Researcher: How does the starting nanobody sit on its target, a DUF2845 domain-containing protein from Oceanospirillales?

Target: MRICSMLLWLLLISGNSSAGIRLDDGSLASAGDDISLIYASWGREAKRVRSERTCNKIIRLKKEYCSTKRLIWQRDGRYLMVQLSGSMIIKTGWTRSARRLKERF

Starting nanobody: QWQLVESGGGLVQAGGSLRLSCTASGFTVSTSYMGWYRQTAGNEREWVAFISRLGNTVYADSVKGRFTISRDNAKNTVYLQMNSLKPEDTAVYYCAAKGGRRGSFTHWGQGTPVTVSS

The two are predicted to dock like this:
Amino acid sequence: MRICSMLLWLLLISGNSSAGIRLDDGSLASAGDDISLIYASWGREAKRVRSERTCNKIIRLKKEYCSTKRLIWQRDGRYLMVQLSGSMIIKTGWTRSARRLKERF
Amino acid sequence: QWQLVESGGGLVQAGGSLRLSCTASGFTVSTSYMGWYRQTAGNEREWVAFISRLGNTVYADSVKGRFTISRDNAKNTVYLQMNSLKPEDTAVYYCAAKGGRRGSFTHWGQGTPVTVSS
């Protein structure tokens, strides 16, 4: 079934990581952490974009956060995406598709 | 179990210098991501400086070239050397840590106030 194969292929192009983004020592920066953790490992040379309004409930804070602020690094053939409320990471993800950089994820 | 104690804040004239200290107990600073934040009344905490487990340092644009973060592993202490201070640097400064065993949460000190007079 071509539709099922295309949907599986599209899911493999992008990912949403509840565990967060790997840092230079193998640990993770995740929702609720400050963006400076990402800067320390990945640098400050992210592209800032205005995204669709994107929300995530942060379980350890027991509250939903929403924002339109997104930082993007291009690295290793993919885009790493971090959604921010102020300086706080609210969601992380990645994609190989330039189309998806502003989409809700 | 984790505890962070800041010290070294105070009143200083513009153009002056201060050195803040953050001594940790319950964990080792060299195995943690350590940072300094500041907060003025009615505003969110603002990131100032960060040192990674590998010793990489990153600074906010507003303090780059004036502030230096460092650590002394023997004293289990992180420092913020603040030079060429400006009245807009007036804030409560907080030490923060993330990492170590089961340390997925950011831990905060109680804060040390810094006032820069013109």

Modeller: All structures and outcomes here are computed, not measured. Numbering is sequential along each chain. The nanobody's W47, F50 and V58 cover the target helix around S36 and A40. Its R53, D61 and K98 form salt bridges with target D25, R44 and D33, respectively.

Researcher: What does F50Y+L54D+Y59D do to the binder?

Modeller: F50 rests on target S36, L37 and A40, L54 meets target D24, and Y59 grazes target R44. The design comes out level in the prediction and is not kept. The pose shifts, Y50 loses target L37, and neither aspartate makes lasting contact.

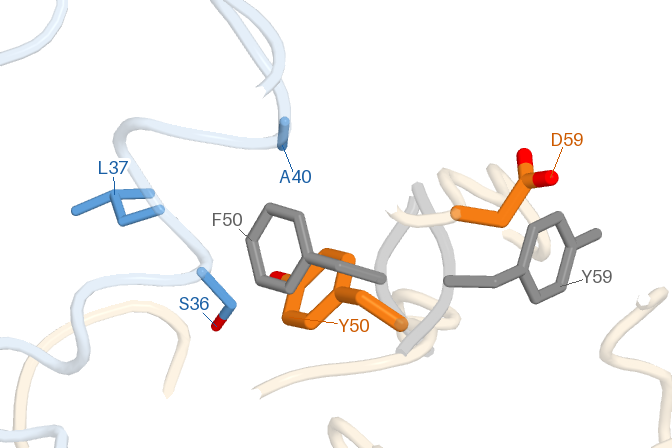
F50Y+Y59D near target S36, L37 and A40, with old side chains gray, new ones orange and target residues blue. Here and below, any dashes link polar atoms that lie close in one sampled model; the discussion ignores those that don't recur across predictions.

Researcher: And Y33D+N56F+F105I?

Modeller: Y33 hydrogen-bonds to target D25 and touches target L23 and L37; N56 bonds to target D24, and F105 meets target R60. This is computed to be unfavorable, with no reliable pose. Aspartate may repel target D25.

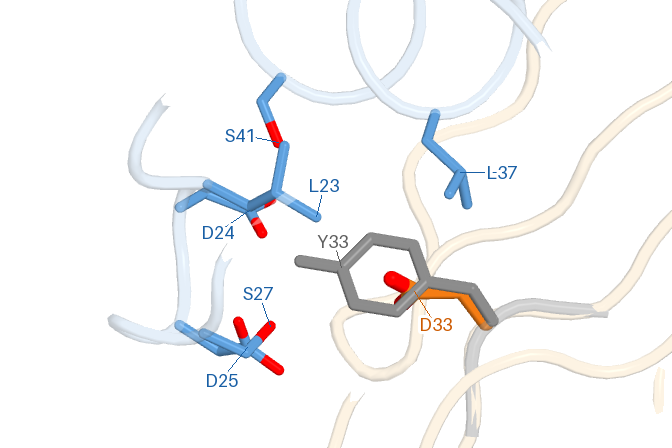
Y33D overlaid on the earlier pose, near target D25 and L37.

Researcher: What about Y33A+S52Y+R53L+F105R?

Modeller: Besides Y33 and F105, this replaces S52, which grazes target A40, and R53, the partner of target D25. It underperforms in silico. Its placement is uncertain, but losing both polar links to that aspartate could matter.

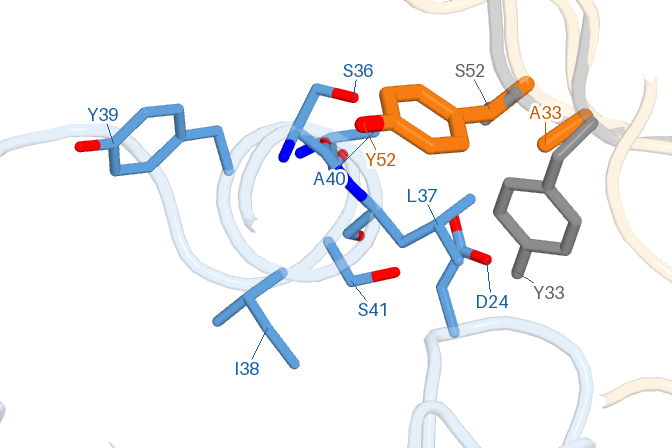
Y33A+S52Y overlaid on the earlier pose, near target L37 and A40.

Researcher: Y33F+L54R+S104N keeps a ring beside target D25 and changes the residues meeting target D24 and R60. How does it fare?

Modeller: It is inferior by the score and has no dependable pose. Phenylalanine lacks tyrosine's hydrogen-bonding hydroxyl, one possible cause.

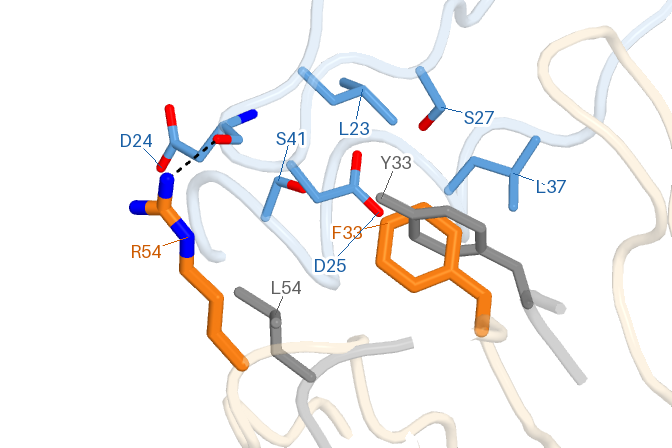
Y33F+L54R near target D24, D25 and L37.

Researcher: And S30R+Y33H+S52N+R101V?

Modeller: Binder S30 and R101 have no stable contacts, while Y33 bonds to target D25 and S52 brushes target A40. The design comes out far ahead in the prediction and becomes the running best. H33 hydrogen-bonds to target S27 while staying against target L37. N52 leans on target A40, whose backbone now bonds to binder N56. V101 grazes target G26, R30 stays free, and L54 leaves target D24. The smaller polar ring may fit better, though no mutation is isolated.

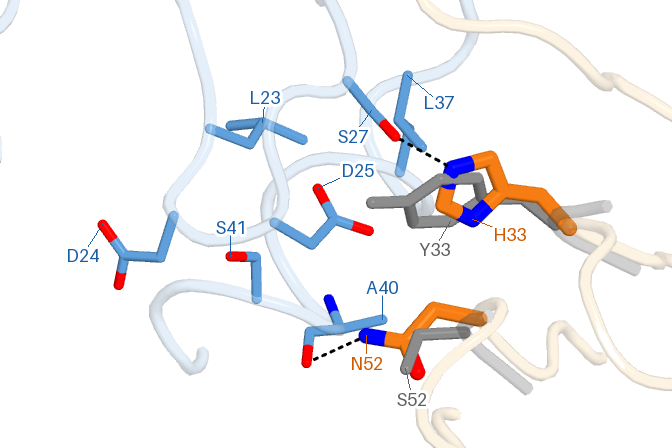
Y33H+S52N near target S27, L37 and A40.

Researcher: From there, what does F50M+L54R+V58N+V101Y do?

Modeller: F50 and V58 cover the target helix, L54 meets target D25, and V101 skims target G26. The change is computed to be strongly unfavorable. No trustworthy pose emerges, perhaps because flexible methionine and polar asparagine cover the helix poorly.

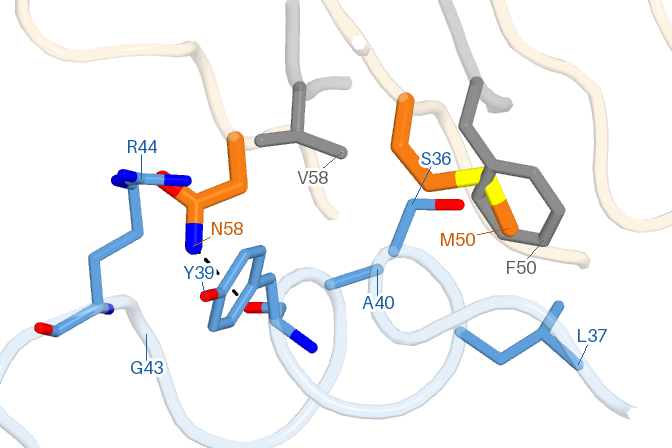
F50M+V58N near target S36, Y39 and A40.

Researcher: How about F50T+N52F+N56W+F105Q?

Modeller: F50, N52 and N56 converge on target A40, and F105 touches target R60. This falls far behind in the prediction, without a clear pose. Two bulky rings might crowd the helix where the asparagines fit.

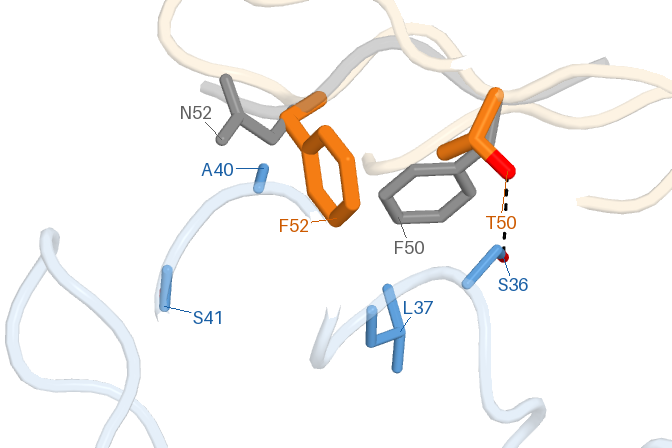
F50T+N52F near target L37 and A40.

Researcher: And R53G+N56D+V101W?

Modeller: R53 holds target D25 by side chain and backbone, N56 bonds to target A40, and V101 borders target G26. The design underperforms badly in silico. Its pose is unresolved, but removing a positive charge and adding a negative one probably suits this acidic patch poorly.

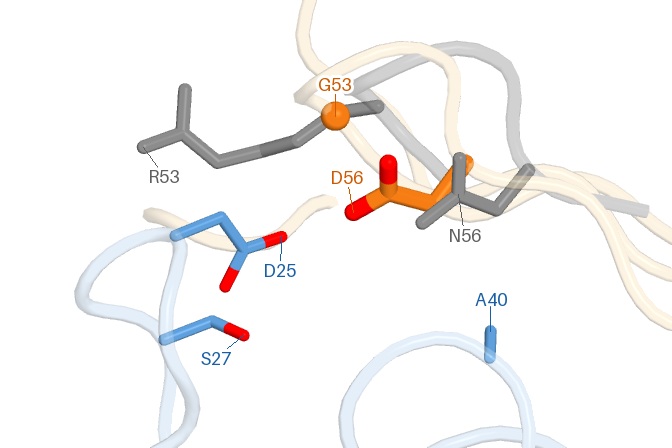
R53G+N56D near target D25 and A40.

Researcher: What happens with R30S+H33Y+V101G+R102P?

Modeller: Of these, only H33 has firm contacts, with target S27 and L37. The result is far inferior by the score. Y33 moves onto target S36, L37 and A40, while F50 loses the latter two and N56 loses its bond. Tyrosine may displace its neighbors, although glycine and proline could also reshape CDR3.

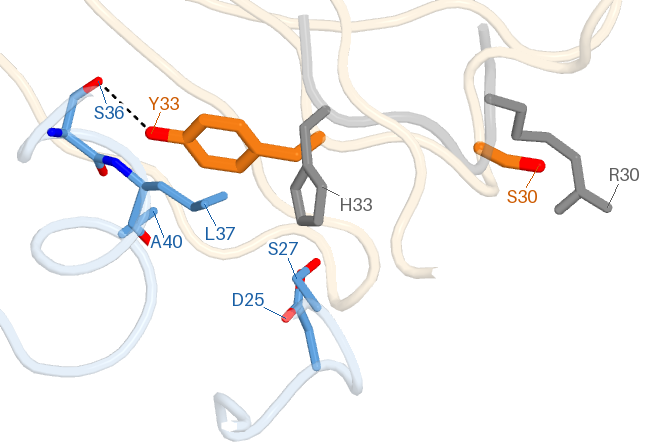
R30S+H33Y with target S27, S36 and L37.

Researcher: And F50Q+R53K+V101S+F105E? The old residues meet the target's helix, D25, G26 and R60, respectively.

Modeller: That comes out far behind in the prediction. Q50 bonds to target S36 but loses target L37, K53 touches target D25 without a salt bridge, and S101 and E105 sit free. New hydrogen bonds apparently cannot replace the lost packing and charge pairing.

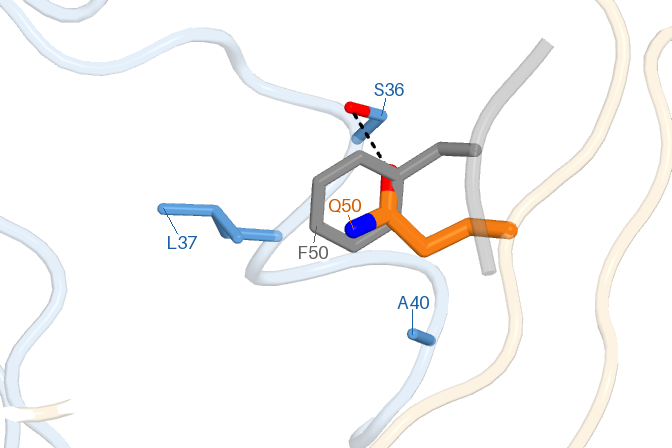
F50Q near target S36, L37 and A40.

Researcher: What does K98R+G103D+S104G do?

Modeller: K98 pairs with target D33 and touches target L37; the other two lack stable contacts. This design outperforms the running best in silico and replaces it. R98 keeps the salt bridge and bonds to the backbone of target L28. The G104 backbone bonds to target R60, which D103 grazes. Arginine's broad charged tip plausibly helps by serving two partners, though any of the mutations may contribute.

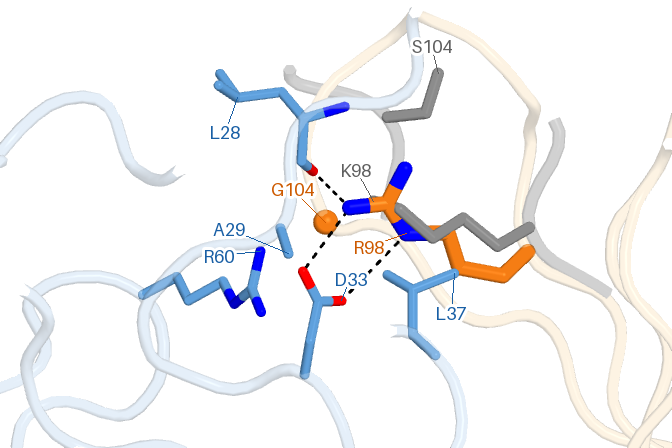
K98R+S104G near target L28, D33 and R60.

Researcher: How about H33Y+N52S+V58D+V101T?

Modeller: H33 bonds to target S27, N52 and V58 lie on the helix, and V101 rests on target G26. This is computed to be very unfavorable, with no credible pose. Burying aspartate against the helix may be costly, as may enlarging the histidine ring.

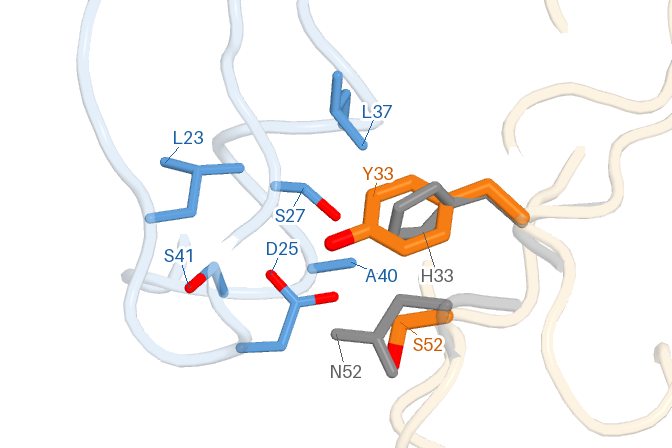
H33Y+N52S overlaid on the earlier pose, near target S27 and A40.

Researcher: And S32A+T57I+F105R?

Modeller: Only F105 reaches the target, brushing its R60. The design is superior by the score and becomes the running best. None of the new residues makes lasting contact, but H33 gains a bond to target D25 and L54 regains target D24. Any benefit seems indirect.

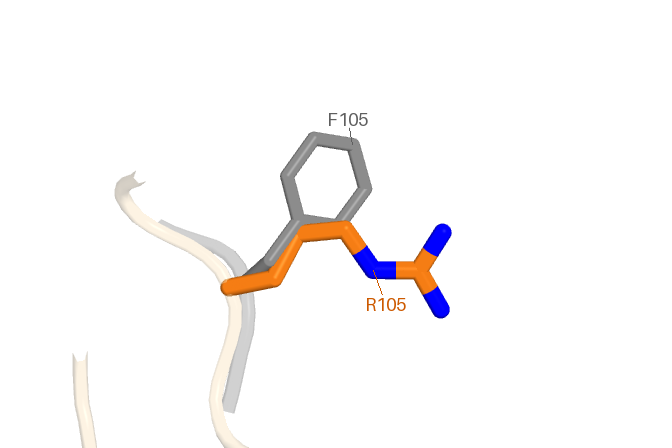
F105R, with no target residue close enough to draw.

Researcher: What about H33Y+N52T+R98K?

Modeller: H33 bonds to target D25 and S27, N52 meets target A40, and R98 links target L28 and D33. The prediction puts this far behind, with no settled pose. Even conservative replacements may miss the geometry those paired bonds need.

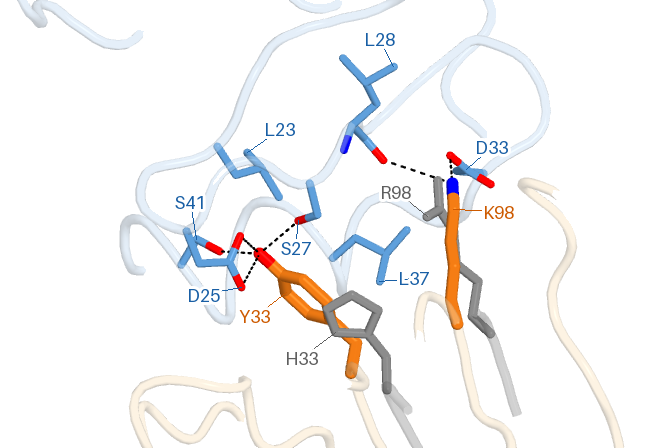
H33Y+R98K near target D25, S27, L28 and D33.

Researcher: And Y59M+R98N+V101D?

Modeller: Y59's backbone bonds to target R44, R98 pairs with target D33, and V101 covers target G26. This heavily underperforms in silico and cannot be placed reliably. Short, neutral asparagine cannot supply the salt bridge, which likely contributes.

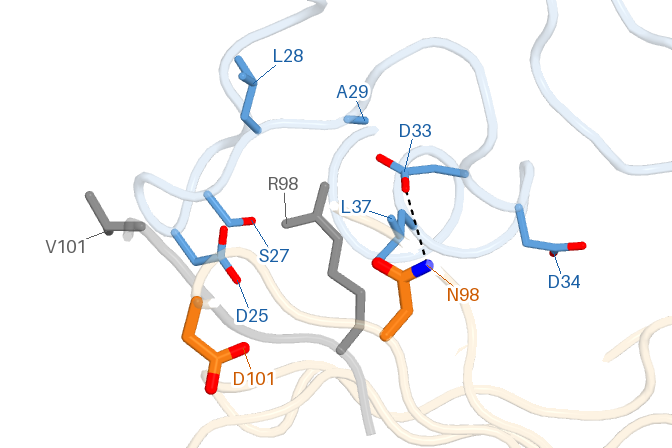
R98N+V101D near target D25, L28 and D33.

Researcher: How does R53S+N56L+G104D fare?

Modeller: R53 pairs with target D25, N56 bonds to target A40, and G104 skims target D33. It is computed to be highly unfavorable, with an uncertain pose. It probably loses two polar links while bringing like charges together.

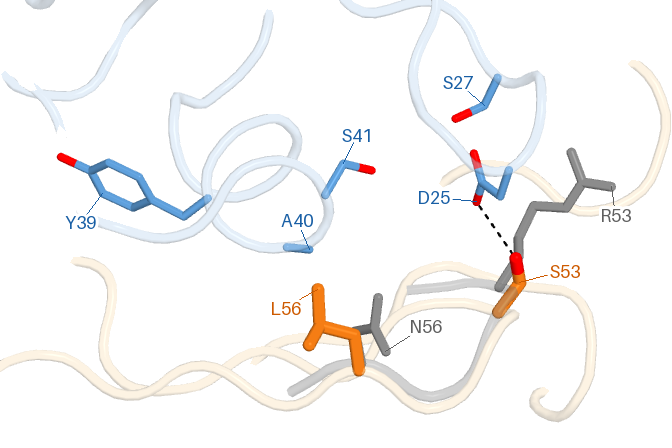
R53S+N56L near target D25 and A40.

Researcher: And R53N+V58I+V101S?

Modeller: R53 pairs with target D25, V58 covers target Y39 and A40, and V101 meets target G26. By the score, this is much inferior. N53 still hydrogen-bonds to target D25, I58 adds target S36, and S101 only grazes target L28. The missing charge or lost valine packing may be responsible.

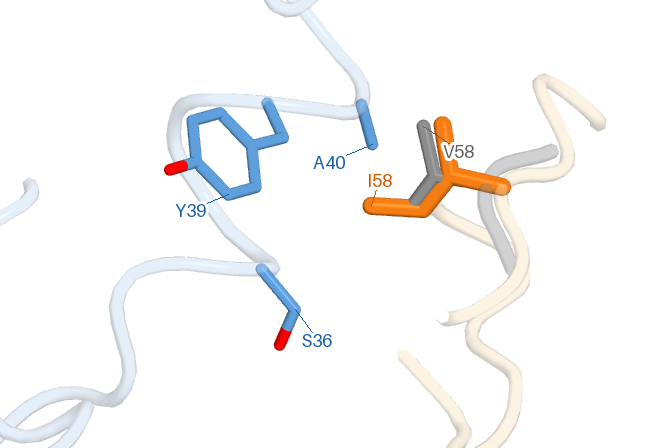
V58I near target S36, Y39 and A40.

Researcher: What of F50S+N56M+Y59E?

Modeller: F50 covers the helix, while N56 and Y59 bond to target A40 and R44, respectively. The design lands far behind in the prediction, lacking a convincing pose. Serine is presumably too small to replace the ring.

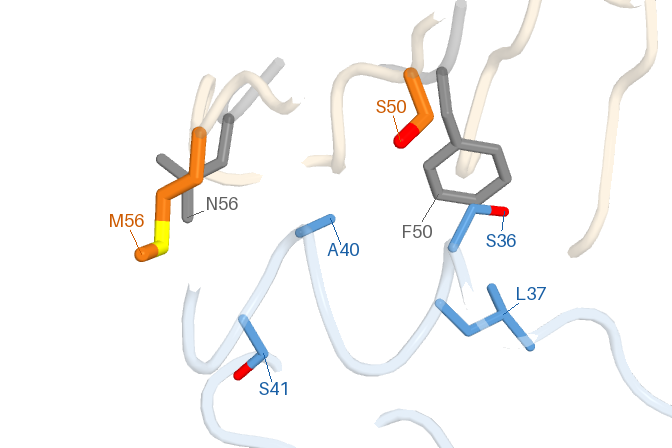
F50S+N56M near target S36, L37 and A40.

Researcher: And R53K+L54V+Y59D+R98Y?

Modeller: The arginines pair with target D25 and D33, L54 touches target D24 and D25, and Y59 bonds to target R44. This sharply underperforms in silico. D59 keeps the backbone bond, but K53 and V54 merely rest against target D25, and Y98 hardly reaches target D33. Losing both salt bridges is a likely cause.

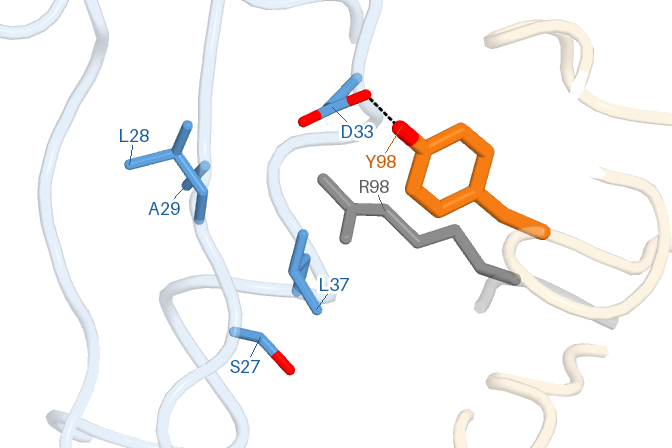
R98Y near target L28 and D33.

Researcher: Which design is best overall?

Modeller: The one carrying S30R+S32A+Y33H+S52N+T57I+K98R+R101V+G103D+S104G+F105R. It comes out far ahead of the start in the prediction, with a confidently modelled interface.

Its sequence: QWQLVESGGGLVQAGGSLRLSCTASGFTVRTAHMGWYRQTAGNEREWVAFINRLGNIVYADSVKGRFTISRDNAKNTVYLQMNSLKPEDTAVYYCAARGGVRDGRTHWGQGTPVTVSS

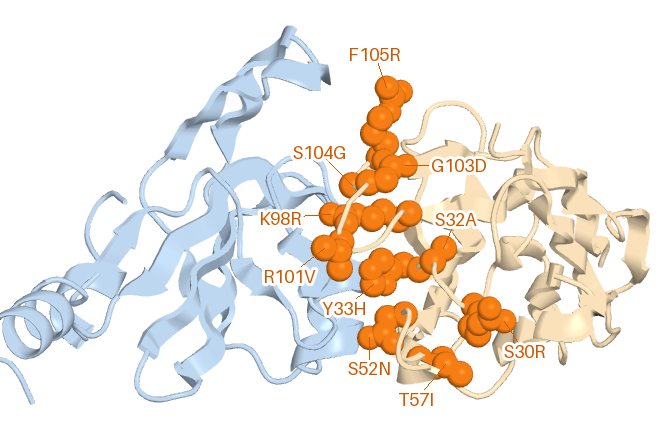
The final complex, with the target pale blue, the binder pale orange and mutated side chains as orange spheres.

Researcher: What does this target want from a binder?

Modeller: The predictions favor arginines at binder positions 53 and 98, pairing with target D25 and D33, and histidine at 33, bonding to target D25 and S27. Over the target helix, they favor an aromatic ring at 50, hydrophobic packing from W47 and V58, and compact asparagines at 52 and 56. Binder V101 covers target G26, and D61 pairs with target R44.

Designs that shorten either arginine, even to lysine, remove the ring at 50 or restore tyrosine at 33 are predicted to fare worse, so those are the changes to avoid. Because the mutations come in groups, each preference remains an inference.